# A minibinder against the PRDM7 SET domain

An arginine on a target loop marked this site, offering its charge to acidic side chains and its long flank to aromatic ones. The target was the SET domain of the human histone-lysine N-methyltransferase PRDM7, and the binder was an 89-residue helical minibinder. Nothing was measured in a lab: structures and outcomes alike were computed.

Target sequence: PGLRIGPSGIPQAGLGVWNEASDLPLGLHFGPYEGRITEDEEAANSGYSWLITKGRNCYEYVDGKDKSSANWMRYVNCARDDEEQNLVAFQYHRQIFYRTCRVIRPGCELLVWSG

Starting binder: SLIRKIAYQVKLAIALAEKLNGEIAEILKQIRAELKAKGYKLTPKAEKLFDRAYAALEKLEKKYPDDPEVEELANFINEFYILVKKYNQ

A model of the two together, with the target as the first chain:
Amino acid sequence: PGLRIGPSGIPQAGLGVWNEASDLPLGLHFGPYEGRITEDEEAANSGYSWLITKGRNCYEYVDGKDKSSANWMRYVNCARDDEEQNLVAFQYHRQIFYRTCRVIRPGCELLVWSG
Amino acid sequence: SLIRKIAYQVKLAIALAEKLNGEIAEILKQIRAELKAKGYKLTPKAEKLFDRAYAALEKLEKKYPDDPEVEELANFINEFYILVKKYNQ
Repeated sequence: PGLRIGPSGIPQAGLGVWNEASDLPLGLHFGPYEGRITEDEEAANSGYSWLITKGRNCYEYVDGKDKSSANWMRYVNCARDDEEQNLVAFQYHRQIFYRTCRVIRPGCELLVWSG
Repeated sequence: SLIRKIAYQVKLAIALAEKLNGEIAEILKQIRAELKAKGYKLTPKAEKLFDRAYAALEKLEKKYPDDPEVEELANFINEFYILVKKYNQ
């Protein structure tokens, strides 16, 4: 509890996700990221997609562009650098999760980074 | 940029590999150095180093077949390689 969708602190980023109630501890997981599973390379350009690897040369995307197929994680904005980043995206069992990489205090926006 | 994504992905892979398997960590560092030195071209040397990394990863996966951290490492290395391949298309 305590996550809220509201205007992002990042200029021109629209909505974001904020922690409002209590500290989120290091190593807390969120997920899975929901969206359309596709091999279409255009998904890489949607701004809402993550690469899902299936082997050394095999991959697909989970694309949260369509709100009807997505969950709240689509609203988590990309950090602008690793200093403001507080979530890491990672793949487990062919699904994408976010994990906190620092304690996230109340009043802080959740920000994930993929470089 | 794709270069920034590659740099980030190898950073994640190295950090986890240092925890799980020093041989893999060392190979990944050599790949990073070769890529940086050669403008992120996938040279024959870099490709051979990736082959060595995957051989070492295969051994680790066989030793710990259901370990979530080994699975995470495999996924980081896979994404690293895929992004390098995409950059070199």

Binder helix 4 supplied most of the interface, running from target Y92 past F90 and T53 to Y59. Helix 3 met the arginine, target R56, and helix 1 lay against target W113 through G115.

## Helix 4 and the surrounding scaffold

Trial 1 examined Y54→D/P68→W/I82→Q, and predicted binding was greatly diminished. Binder Y54 had rested against target R56, P68 against target Y92, and I82 among target L51, T53 and Y59. The variant could not be placed reliably. Lost nonpolar packing or the bulk of tryptophan could each have been responsible, and the starting binder remained the working design.

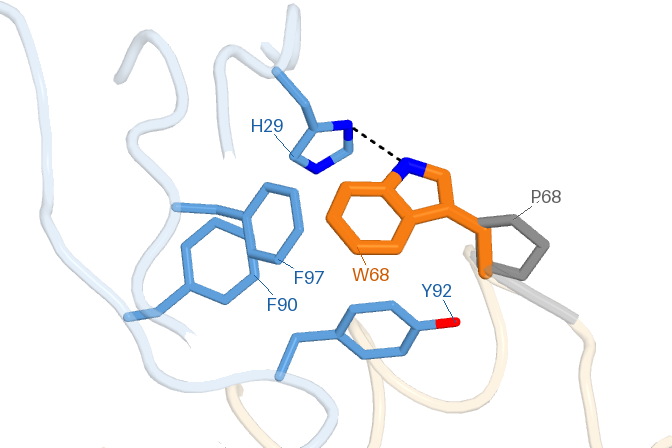
P68→W near target H29, F90, Y92 and F97, with the old binder laid onto the new pose, the old side chain gray, the new one orange and target residues blue. Throughout, dashed lines are the polar contacts of just the one model drawn; some don't hold up in repeat predictions, and the text doesn't count them.

In trial 2, modelling indicated that K36→D/K41→E/R52→K strengthened the interface. None of these binder positions touched the target consistently before or after, so contacts did not explain the gain. The binder became more negative, which may have helped indirectly. All three edits entered the working design.

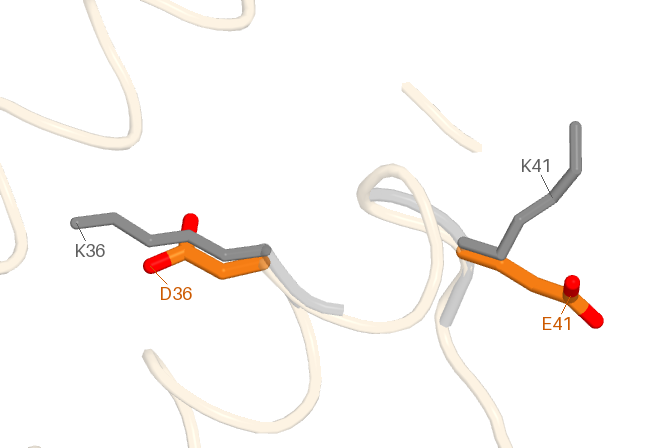
K36→D/K41→E, with no target residue close enough to be drawn.

The L12→W/Y54→R/E72→H edits of trial 3 severely compromised predicted affinity and were dropped. Binder L12 had touched target V88, while E72 had lain against target F90 and formed a salt bridge with R99. No dependable pose emerged. Plausibly, histidine gave up that charge pairing, the new arginine repelled target R56, or tryptophan crowded target V88.

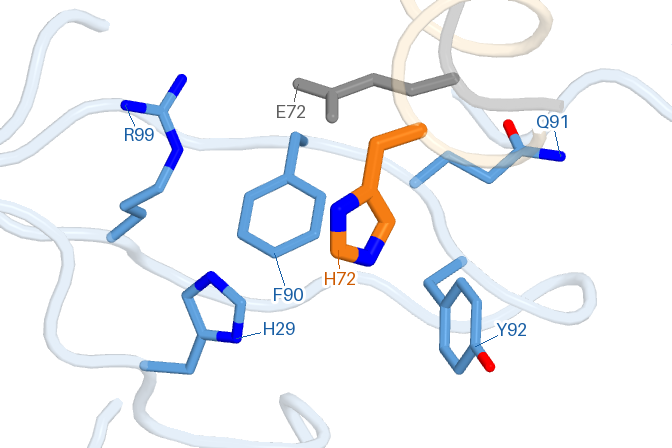
E72→H with target F90, Q91, Y92 and R99.

## The strand around target Q91

In trial 4's Y8→E/P68→V/N75→M variant, the modelled interaction was greatly weakened. Binder Y8 had hydrogen-bonded to target Q85 and covered W113 through G115, while binder N75 had hydrogen-bonded to both the backbone and side chain of target Q91. Glutamate lacks the ring and methionine the amide that made those contacts, but the new pose was too uncertain to assign blame. The working design stood.

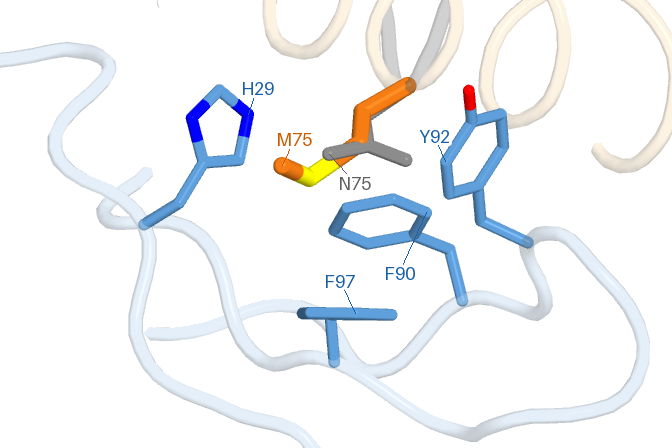
N75→M near target H29, F90, Y92 and F97, with the old binder laid onto the new pose.

Trial 5 tested E47→Q/N75→Y/N78→Q, which diminished predicted binding and was not kept. Binder Y75 traded the hydrogen bonds with target Q91 for one to the L51 backbone, and lay against target T53, F90, Q91 and I96. Binder Q78 added a hydrogen bond to target T53, and position 47 still only grazed target R56. Elsewhere, binder E71 lost its bond to target H93. Broader packing apparently did not repay the lost polar contacts.

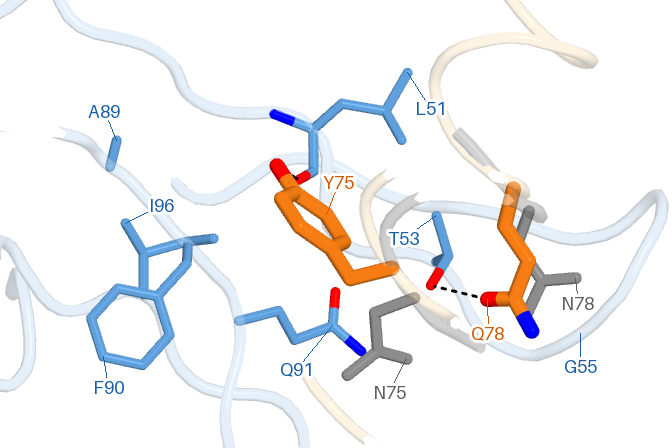
N75→Y/N78→Q with target L51, T53, G55, F90, Q91 and I96.

## Helix 1 against target W113

For trial 6, the prediction was that R4→K/Y8→F/D51→N weakened the interface. Without the hydroxyl, binder F8 lost the hydrogen bond to target Q85, though it touched target V88 and W113. Binder position 4 shifted from target W113 to G115, and N51 made a hydrogen bond to target R56 where there had been a salt bridge. Either the hydroxyl or the charge could have mattered, and none of the edits was retained.

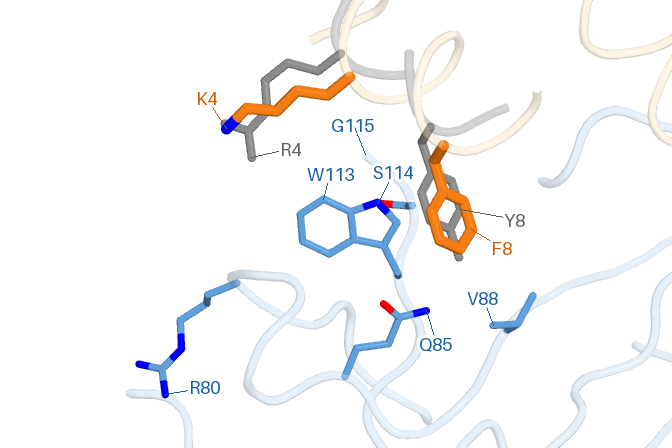
R4→K/Y8→F with target Q85, V88, W113, S114 and G115.

## Helix 4 from target F90 to Y59

In trial 7, E72→D/I82→V sharply compromised expected affinity and was set aside. Both edits shortened a side chain while keeping its character. Binder D72 lost target F90 and the R99 salt bridge, merely brushing Q91. Binder V82 touched target L51 and Y59 but no longer T53 or R56. Reach seemed to matter at one or both positions.

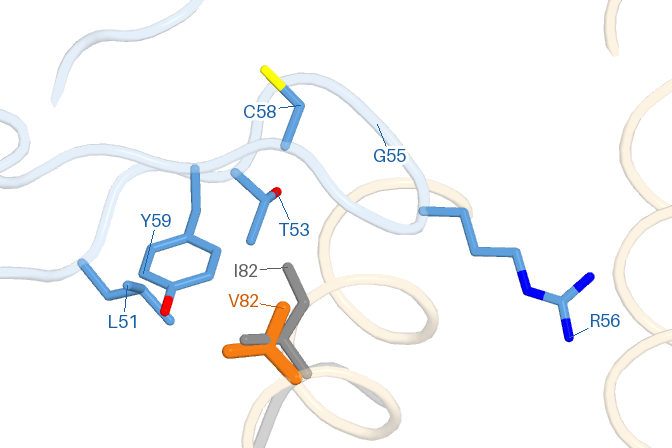
I82→V with target L51, T53, R56 and Y59.

With L83→F/K86→Y in trial 8, the computed interaction was much weaker. Binder F83 gained packing against target L51. Binder Y86 kept a hydrogen bond to target Y59 but lost lysine's salt bridge to target E41 and its bond to Y61. Farther away, binder Y8 lost its bond to target Q85. The added rings probably could not replace a well-placed positive charge, and both edits were discarded.

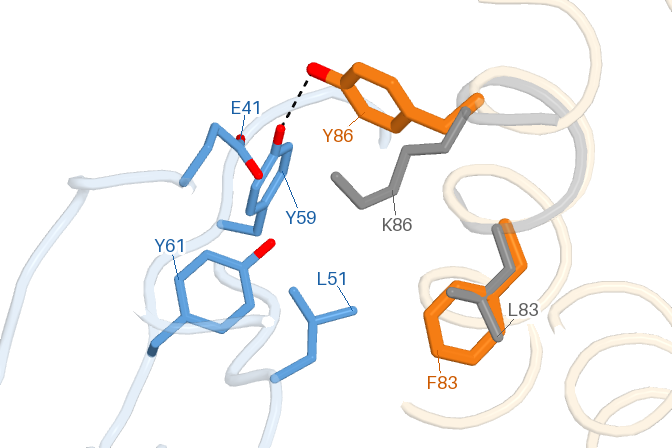
L83→F/K86→Y with target E41, L51, Y59 and Y61.

Trial 9 examined A74→S/N78→D/F80→L, and predicted binding fell steeply. Binder positions 74 and 80 had no lasting target contact in either form. Binder D78 still sat against target T53 and G55, while binder K86 lost target Y59. An unpaired charge at the interface, or altered packing within the binder after losing F80, might explain the fall. The working design was unchanged.

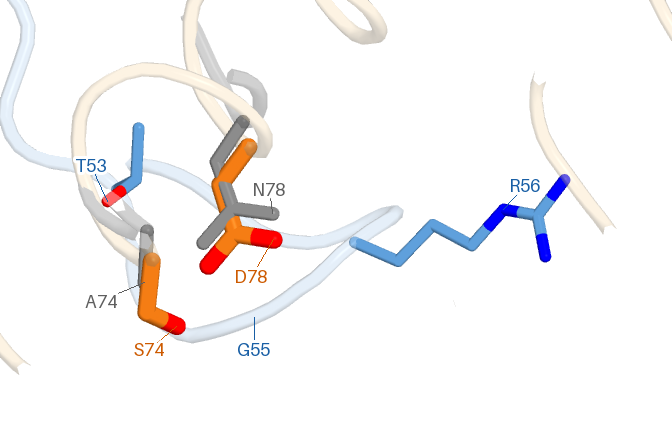
A74→S/N78→D with target T53, G55 and R56.

Modelling of trial 10 indicated that Y8→F/N75→D/E79→I weakened the interface. Binder F8 kept its packing but lost the bond to target Q85, and I79 touched target T53 instead of L51. Binder D75 stayed against target Q91 without hydrogen-bonding to it, consistent with a need for asparagine's donor group. Binder P68 and E71 also came away from target Y92. These edits were not carried forward.

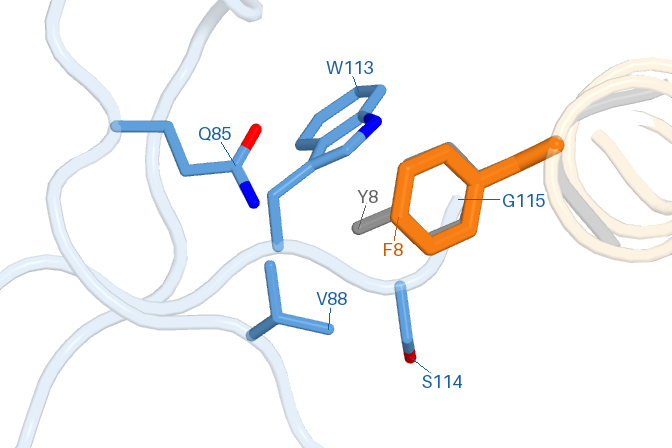
Y8→F with target Q85, V88, W113, S114 and G115.

The E18→K/E79→T edits of trial 11 boosted predicted affinity and joined the working design. Binder position 18 had no regular contact before or after. Binder E79 had leaned on target L51, whereas the smaller T79 only skimmed target L51 and T53. Removing a carboxylate from beside a leucine may have helped, although no new contact accounted for the gain and the two edits were not separated.

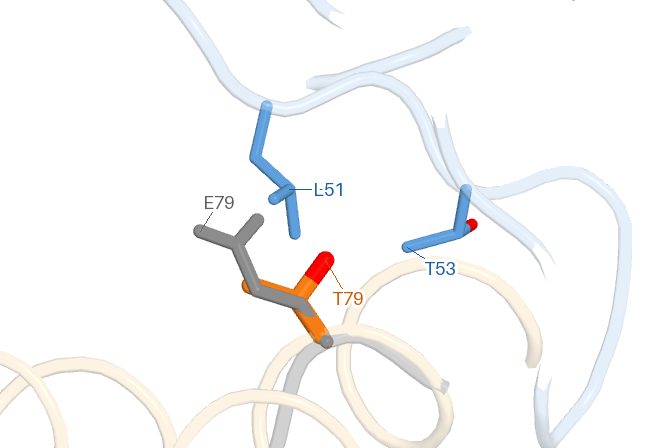
E79→T with target L51 and T53.

In trial 12's A74→S/F76→R variant, the modelled interaction was strengthened, and both edits were kept. Binder R76 preserved phenylalanine's packing against target F90 and added a hydrogen bond to the backbone of target A89, despite lying near the like-charged target R99. Arginine can pack with its stem and donate bonds with its tip. That made it the likelier contributor, since binder S74 made no sustained contact, but an indirect effect of serine remained possible.

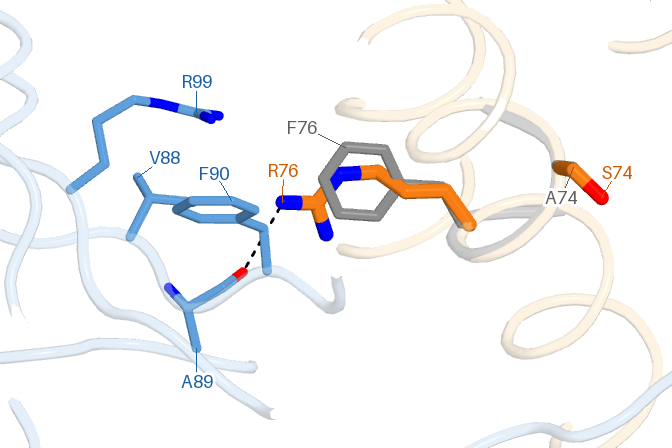
A74→S/F76→R with target V88, A89, F90 and R99.

## The loop at target R56 and N57

Trial 13 tested F50→Q/Y81→W/K85→N, and predicted binding was diminished. Binder Y81 had lain against target R56, but W81 only grazed target N57, as position 85 did before and after. Binder Q50 lost a faint contact with target R56, and the salt bridge from binder D51 disappeared too. A looser hold on that arginine was a plausible cause, and the edits were dropped.

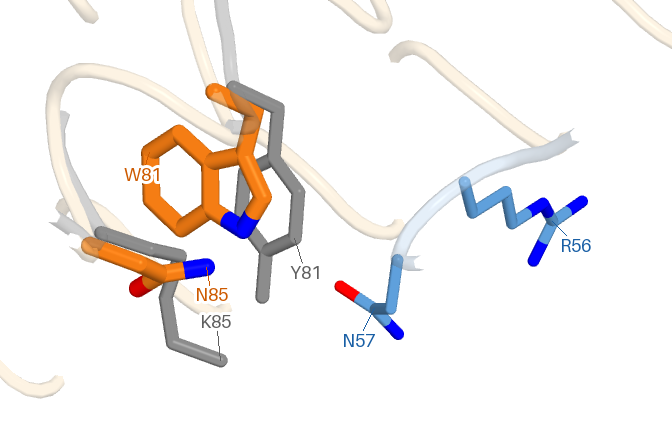
Y81→W/K85→N with target R56 and N57.

## The middle of helix 4

In trial 14, modelling indicated that R76→F/T79→E greatly weakened the interface, so the working design stood. Binder F76 still met target F90 but lost the bond to the A89 backbone, and E79 returned to target L51. Because binder K18 and S74 stayed in place, this double reversal supported a contribution from R76, T79 or both.

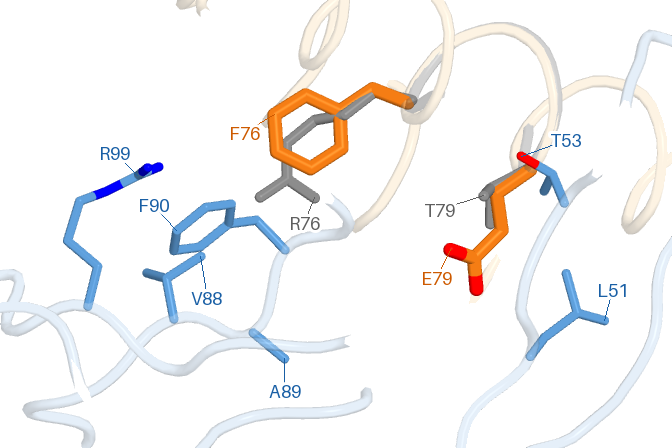
R76→F/T79→E with target L51, T53, A89, F90 and R99.

## The whole interface

The best design came from trial 12 and was predicted to bind far better than the start. It carried E18→K/K36→D/K41→E/R52→K/A74→S/F76→R/E79→T.

Final binder: SLIRKIAYQVKLAIALAKKLNGEIAEILKQIRAELDAKGYELTPKAEKLFDKAYAALEKLEKKYPDDPEVEELSNRINTFYILVKKYNQ

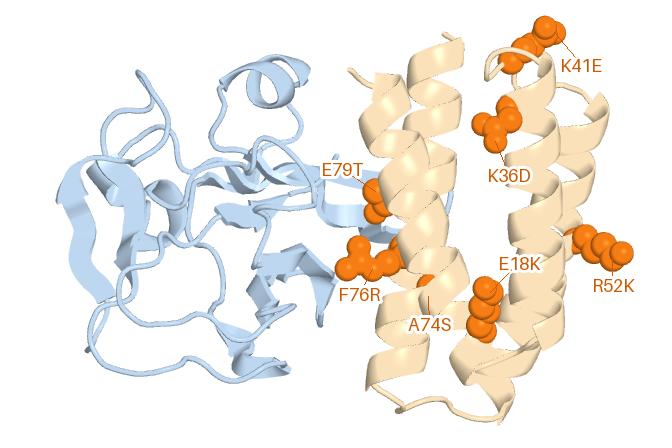
The final complex, with the target pale blue, the binder pale orange and side chains that differ from the start shown as orange spheres.

The predictions favored a binder whose helix 4 combined packing with well-placed polar groups, though grouped edits left each preference an inference. That meant a glutamate at 72 long enough to reach target R99, asparagine at 75 for target Q91, and arginine at 76 for target A89 and F90. Farther along, they favored a neutral amide at 78, a small uncharged threonine at 79, isoleucine at 82 against target T53 and Y59, and lysine at 86 for target E41 and Y61. On the flanks, binder Y8 supplied a ring for target W113 and a hydroxyl for Q85, binder P68 and E71 met target Y92, and binder D51, Y54 and Y81 held target R56 with an acid and aromatic rings.

The predictions disfavored designs that shortened binder residues 72 and 82, put acids at 75, 78 or 79, removed the Y8 hydroxyl, loosened the hold on target R56, or traded the polar contacts of binder N75 and K86 for aromatic bulk.